A minibinder against an Inquilinus Activator of Hsp90 ATPase homologue 1/2-like C-terminal domain-containing protein

Target sequence: MTAVSPVRASITVDVPPDRAFETFTGELGRWWPLAYTYAGAELDTAVIEPRAGGLWFERDRAGRETAWGEIRAWEPPSRLVLSFAVGADRQPEPEARASEVEIRFLPGGSGTRIELEHRDFERHGDGAGKLRDGMASPQGWALILADFARYLRG

Starting design: QVYESFDEYFRELLSRLIEEAGSLEEAFELFKEEVEKAGFPFPPFGPNEAYKRFIFEHYAKKLFPDYFRRNSR

Here is the predicted structure of the unmutated complex.
């Protein structure tokens, strides 16, 4: 495997860590960008299951579920680790090919600093570098986190 | 560039494409080129043209409703 640099992104929100964690994880389907779903117009919701060994996934209006990965660590209110089982060809992949997303919710002032690291892109195989560059771009994690922050503000 | 939301991102993109294009269909063709160049990492921006059209129309209707009504159907 050719090494691929991790992606780091962060944002500050004006709520305490427990509120940020609860909203991020418990309201995924209300804030996750529609443009970044398989279901699109047919999206019903998206879910992070609140336990290690659970899944994060979307569900369409016909009840079909598409997994995005697994929950590798569930440590409210401060830390969440997800696998990212979406390949460079943008299709669902086995866990063996999944990269990893760690999200920390750190207290700062009266709010929360959310720090995200997406790593292990090389597990995706061919195209891992292009996938990594997309996630690092202004339309990748930075924009996803910006949408979350906007959702929190109301 | 830093954007505060997907709405802000697509407002900037679509504003430029709508200005450049002579029709809604031409704006969609330009949109496909732009999202391919951008290398969006998530599933909707792979080979599925129908999904790209859904996203284009969703944001065009949301952000530029007068243009969309005038130039659609």
């Amino acid at each position: 495997m050719t090494a691929v640099s991790p992606v780091r992104a962060s944002i500050t929100v004006d709520v305490p860590p427990d509120r940020a964690f609860e909203t991020f994880t418990g309201e995924l389907g209300r804030w996750w960008p529609l443009a970044y779903t398989y279901a699109g117009a047919e999206l019903d919701t998206a879910v992070i299951e609140p336990r290690a060994g659970g899944l994060w996934f979307e569900r369409d209006r016909a009840g079909r579920e598409t997994a995005w990965g697994e929950i590798r660590a569930w440590e409210p209110p401060s830390r969440l680790v997800l696998s990212f089982a979406v390949g460079a060809d943008r299709q669902p992949e086995p866990e063996a090919r999944a990269s990893e997303v760690e999200i920390r919710f750190l207290p700062g002032g009266s709010g929360t600093r959310i720090e995200l690291e997406h790593r292990d892109f090389e597990r995706h195989g061919d195209g891992a570098g292009k996938l990594r560059d997309g996630m690092a771009s202004p339309q990748g994690w930075a924009l996803i986190l910006a949408d979350f922050a906007r959702y929190l503000r109301g | 560039q830093v954007y505060e939301s997907f709405d802000e991102y697509f407002r900037e993109l679509l504003s430029r494409l709508i200005e450049e294009a002579g029709s809604l269909e031409e704006a969609f063709e330009l949109f496909k080129e732009e999202v391919e160049k951008a290398g969006f990492p998530f599933p909707p921006f792979g080979p599925n043209e129908a999904y790209k059209r859904f996203i284009f129309e969703h944001y065009a209707k949301k952000l530029f409703p007068d243009y969309f009504r005038r130039n659609s159907r």

The 73-residue binder started with F6 and Y9 of its first helix against target L143 and neighbouring residues. Its loop from F40 to F45 lay along target Y36, with F42 reaching target F84 and M135, while its third helix met the target loop from L34 to A41. All structures and shifts in binding described here came from computation, not from experiment.

1. F42Y was predicted to be damaging. The binder's loop phenylalanine had sat among target W32, Y36, F84, M135 and I144, whereas the variant could not be placed reliably. The added hydroxyl may have been unwelcome in such nonpolar surroundings.

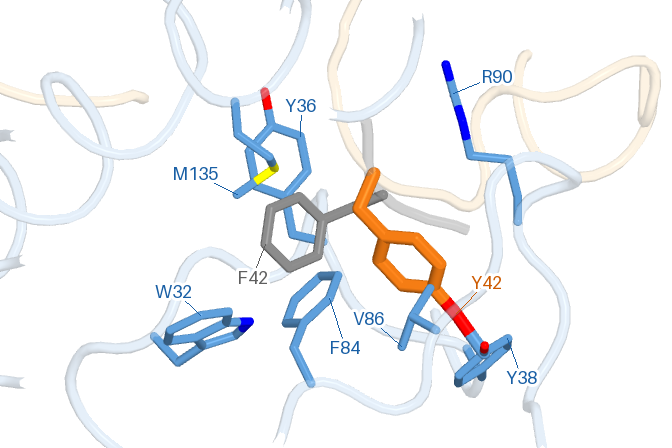
F42Y near target W32, Y36, F84 and M135, with the old side chain gray, the new one orange and target residues blue. Here and below, any dashes link polar atoms that lie close in one sampled model; the discussion ignores those that don't recur across predictions.

2. Y59Q lowered predicted affinity. This tyrosine in the binder's third helix had only grazed target A35, and the variant's position was uncertain. So marginal a contact did not explain the loss.

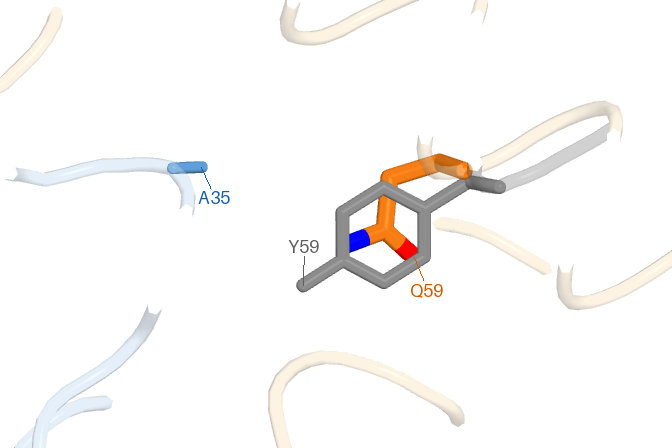
Y59Q near target A35.

3. F40Q/F45V was predicted to be damaging. Both binder loop rings had rested on target Y36, with F40 also meeting Q139 and F45 meeting A35. No dependable arrangement emerged without them, and the effects of the two changes could not be separated.

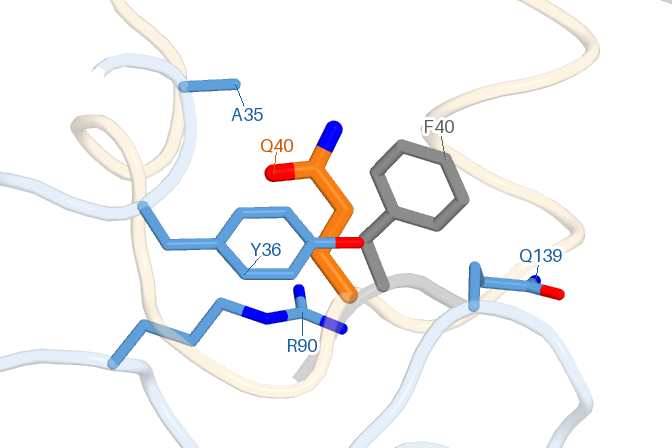
F40Q near target A35, Y36, R90 and Q139.

4. G39N gave much higher predicted affinity. The binder's loop glycine had only brushed target R90 and G134. Asparagine hydrogen-bonded to target R90 and the K130 backbone and lay against K130, its amide apparently using polar partners that glycine could not reach. This variant became the parent sequence.

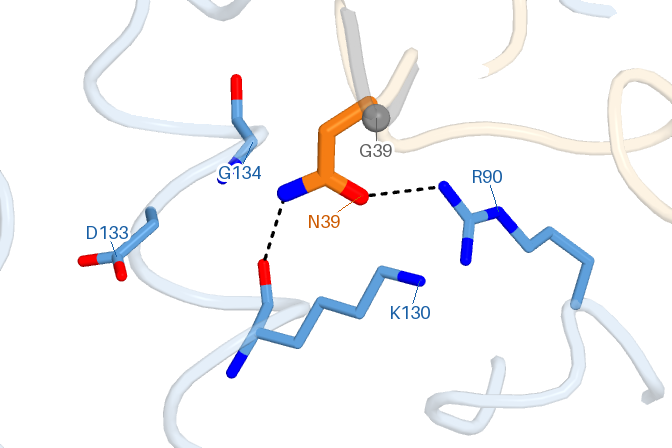
G39N near target R90, K130, D133 and G134.

5. E4D/P41G was predicted to be advantageous. Binder position 4 stayed at the fringe, near target D147 and R150. In the binder loop, position 41 exchanged packing on target Y36, G134 and M135 for a backbone hydrogen bond to Y36, and F42 shifted from target W32 and M135 toward T37. Glycine may have freed the loop, but neither change was tried alone. Both were carried forward.

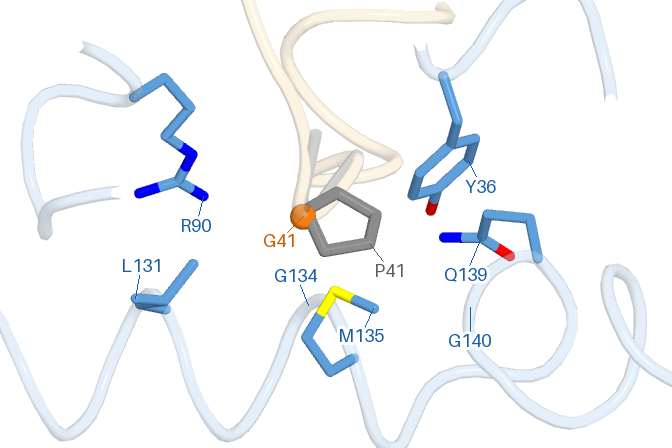
P41G near target Y36, G134 and M135.

6. With F6L, predicted affinity was far lower. Leucine in the binder's first helix kept contact with target P33, Y36 and L143 and the backbone hydrogen bond to D147, but lost packing on A35, I144 and D147. The broader ring probably covered this patch more completely.

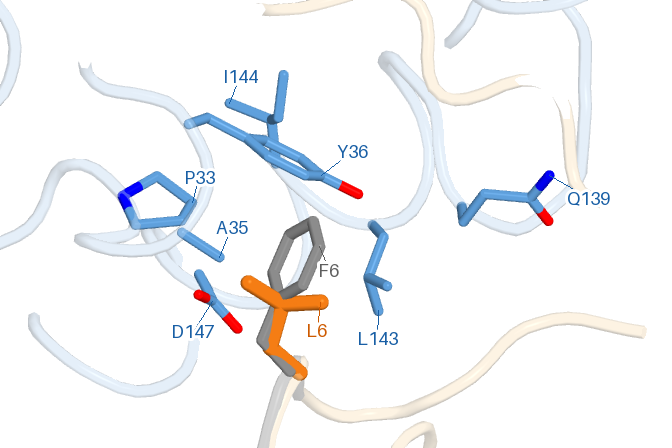
F6L near target P33, Y36, L143, I144 and D147.

7. P43S raised predicted affinity. The binder's loop proline had lain against target Y38, V86 and R90. Serine met target Y36, hydrogen-bonded to the A35 backbone and used its own backbone to bond to R90. Binder F42 regained target M135 and binder P44 reached Y38, although binder N39 lost its bond to R90. A small polar residue seemed to suit this stretch, and it joined the parent sequence.

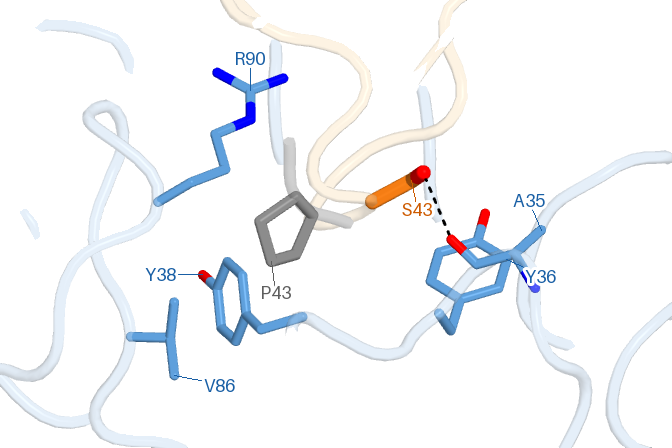
P43S near target A35, Y36, Y38 and R90.

8. The reversal N39G was predicted to be strongly damaging. The binder lost its hydrogen bonds from this position to target Q139 and the K130 backbone, along with packing on K130 and G134. Asparagine thus appeared valuable even without its earlier bond to target R90.

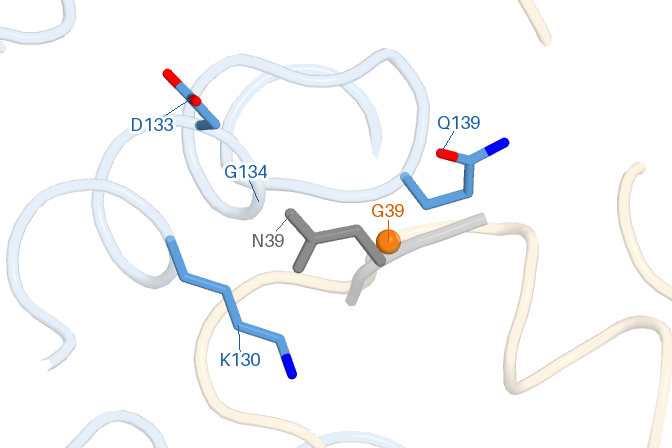
N39G near target K130, G134 and Q139.

9. P47V was predicted to be advantageous. The binder's loop proline had made no lasting contact, whereas valine rested against target R90, plausibly on the nonpolar stem of the arginine. The change was retained.

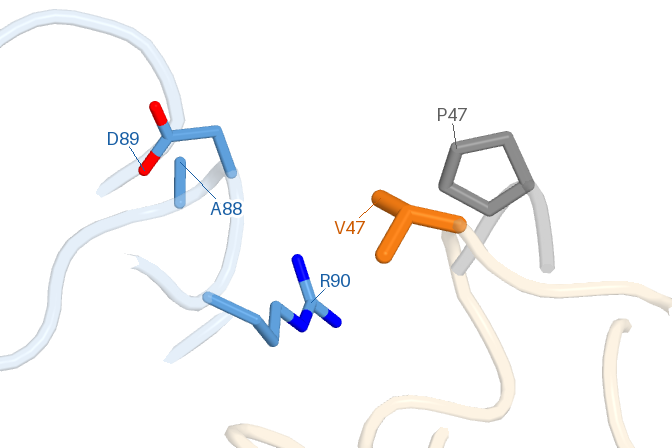
P47V near target A88, D89 and R90.

10. For F42Q, predicted affinity was lower. By now binder F42 occupied a pocket formed by target F84, V86, H118, F121, H124, L131 and M135, with a backbone hydrogen bond to Y38. Glutamine kept only F84 and L131 as packing partners. Its new hydrogen bond to target H124 apparently could not compensate for the missing ring.

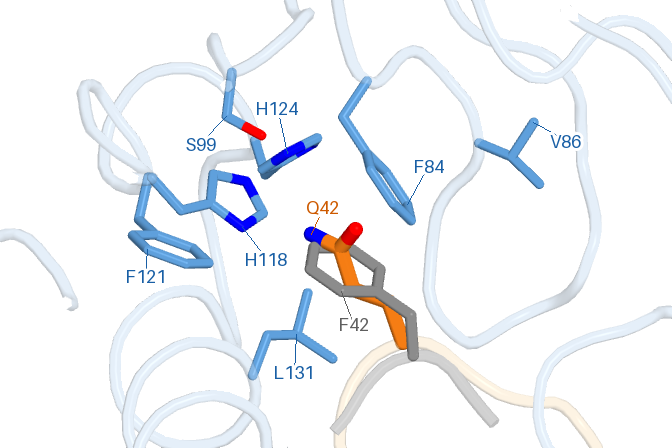
F42Q near target F84, V86, F121, H124 and L131.

11. V47D was predicted to be damaging. Binder V47 had leaned on target R90, but aspartate formed no persistent contact despite its complementary charge. Nonpolar packing seemed more useful here, and nearby target D89 may have repelled the acid.

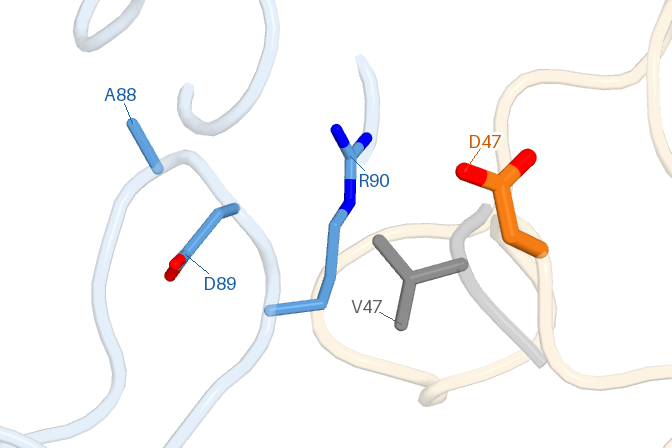
V47D near target A88, D89 and R90.

12. F40W reduced predicted affinity. Tryptophan in the binder loop preserved the contacts with target Y36 and Q139, but binder F6 lost target A35, and binder F42 lost its backbone bond to target Y38. The larger ring may have displaced its neighbours without gaining a partner.

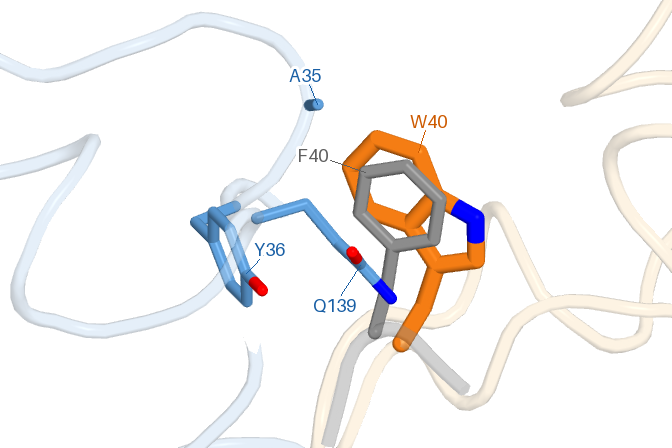
F40W near target A35, Y36 and Q139.

13. D7K/F42Y was predicted to be severely damaging, and the modelled complex was unreliable. D7, in the binder's first helix, had been at the edge of target R150, where lysine could introduce repulsion, while F42 had filled the target pocket. Tyrosine had already fared poorly alone, but each change's share here was unknown.

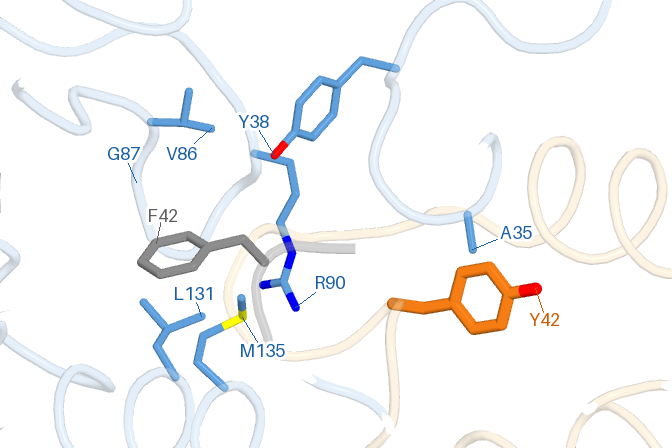
F42Y near target Y38, V86, L131 and M135, with the variant laid onto the earlier design's pose.

14. Y51S gave far lower predicted affinity. From the binder's third helix, tyrosine had hydrogen-bonded to the backbone of target L34, A35 and T37 and pressed against A35, T37 and G40. Serine, presumably too small, held none of these contacts, and binder N39 and F42 also lost backbone bonds to the target.

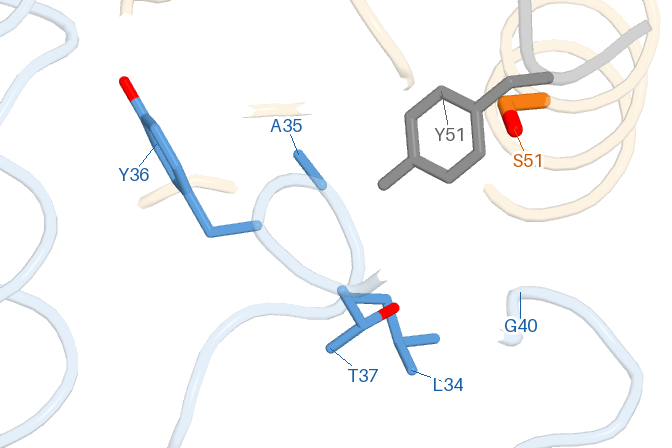
Y51S near target L34, A35, T37 and G40.

15. F42I/V47W was predicted to be highly damaging. Binder I42 lay outside the pocket, just skimming target Y36, while binder W47 met target A35 instead of R90. Binder N39 lost its hold on target K130 and G134. The interface had rearranged, and either change could have been responsible.

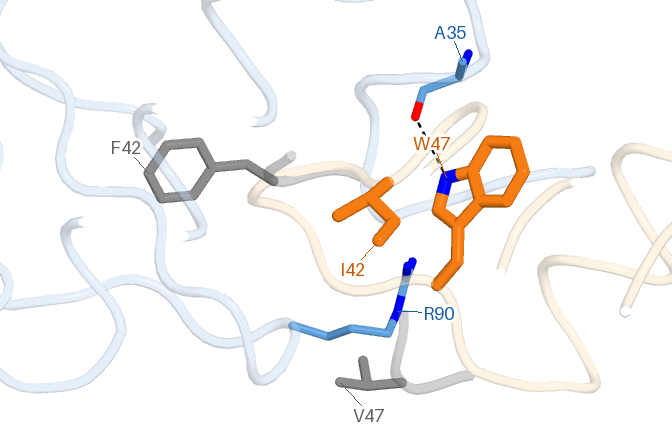
F42I/V47W near target A35 and R90, with the old binder laid onto the new pose.

16. Under Y9R/F42M, predicted affinity fell sharply. The pair removed the binder rings that had contacted target Q139 and L143 from the first helix and filled the pocket from the loop. With no trustworthy placement for the variant, neither the added charge nor the flexible methionine could be singled out.

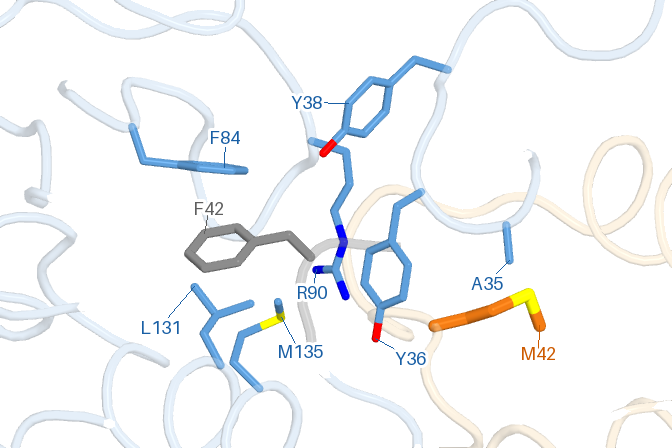
F42M near target Y38, F84, L131 and M135, with the variant laid onto the earlier design's pose.

17. Y51V was predicted to be tolerated, with affinity about unchanged. Valine gave up the tyrosine's hydrogen bonds but still touched target G40, and binder I55 gained target A35. Set beside serine, this suggested that some nonpolar bulk mattered more than those bonds. The parent sequence kept tyrosine.

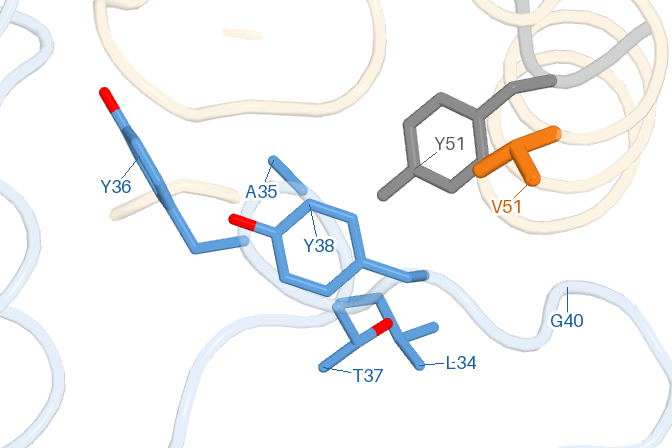
Y51V near target L34, A35, T37 and G40.

18. G41L was predicted to be very damaging. The binder's loop glycine had made a backbone hydrogen bond to target R90, whereas leucine merely grazed target Y36. Binder N39 and F42 lost their backbone bonds to target Q139 and Y38, suggesting that the loop needed glycine's small size or flexibility.

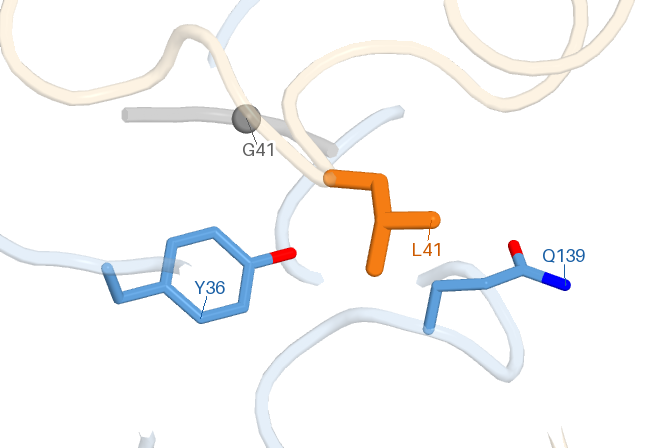
G41L near target Y36 and Q139, with the old binder laid onto the new pose.

The best design overall carried E4D/G39N/P41G/P43S/P47V. Its interface was modelled with confidence, and its predicted affinity was far higher than that of the starting design.

Final design: QVYDSFDEYFRELLSRLIEEAGSLEEAFELFKEEVEKANFGFSPFGVNEAYKRFIFEHYAKKLFPDYFRRNSR

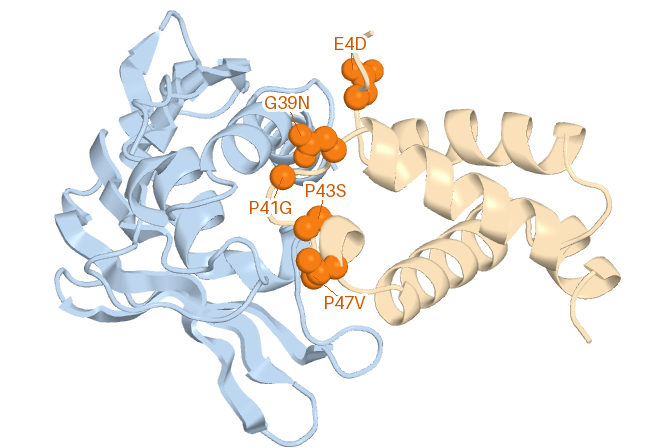
The whole final complex, with the target pale blue, the binder pale orange and side chains differing from the start as orange spheres.

The predictions favored a binder anchored by phenylalanines: F42 in the pocket around target F84, F121 and L131, F6 on the patch around target L143 and I144, and F40 against target Y36. Around F42 they favored an amide at position 39 to reach the target K130 backbone, glycine at 41, and serine at 43 to bond to the target A35 backbone. Compact, nonpolar valine suited binder position 47 beside target R90, while position 51 accepted tyrosine or valine against target G40.

On the binder, the predictions argued against tyrosine or glutamine at 42, leucine at 6 or 41, tryptophan at 40, glycine at 39, aspartate at 47, serine at 51 and glutamine at 59. Overall, they favored well-fitted rings on this target's nonpolar surfaces, supported by a loop able to hydrogen-bond along its exposed backbone.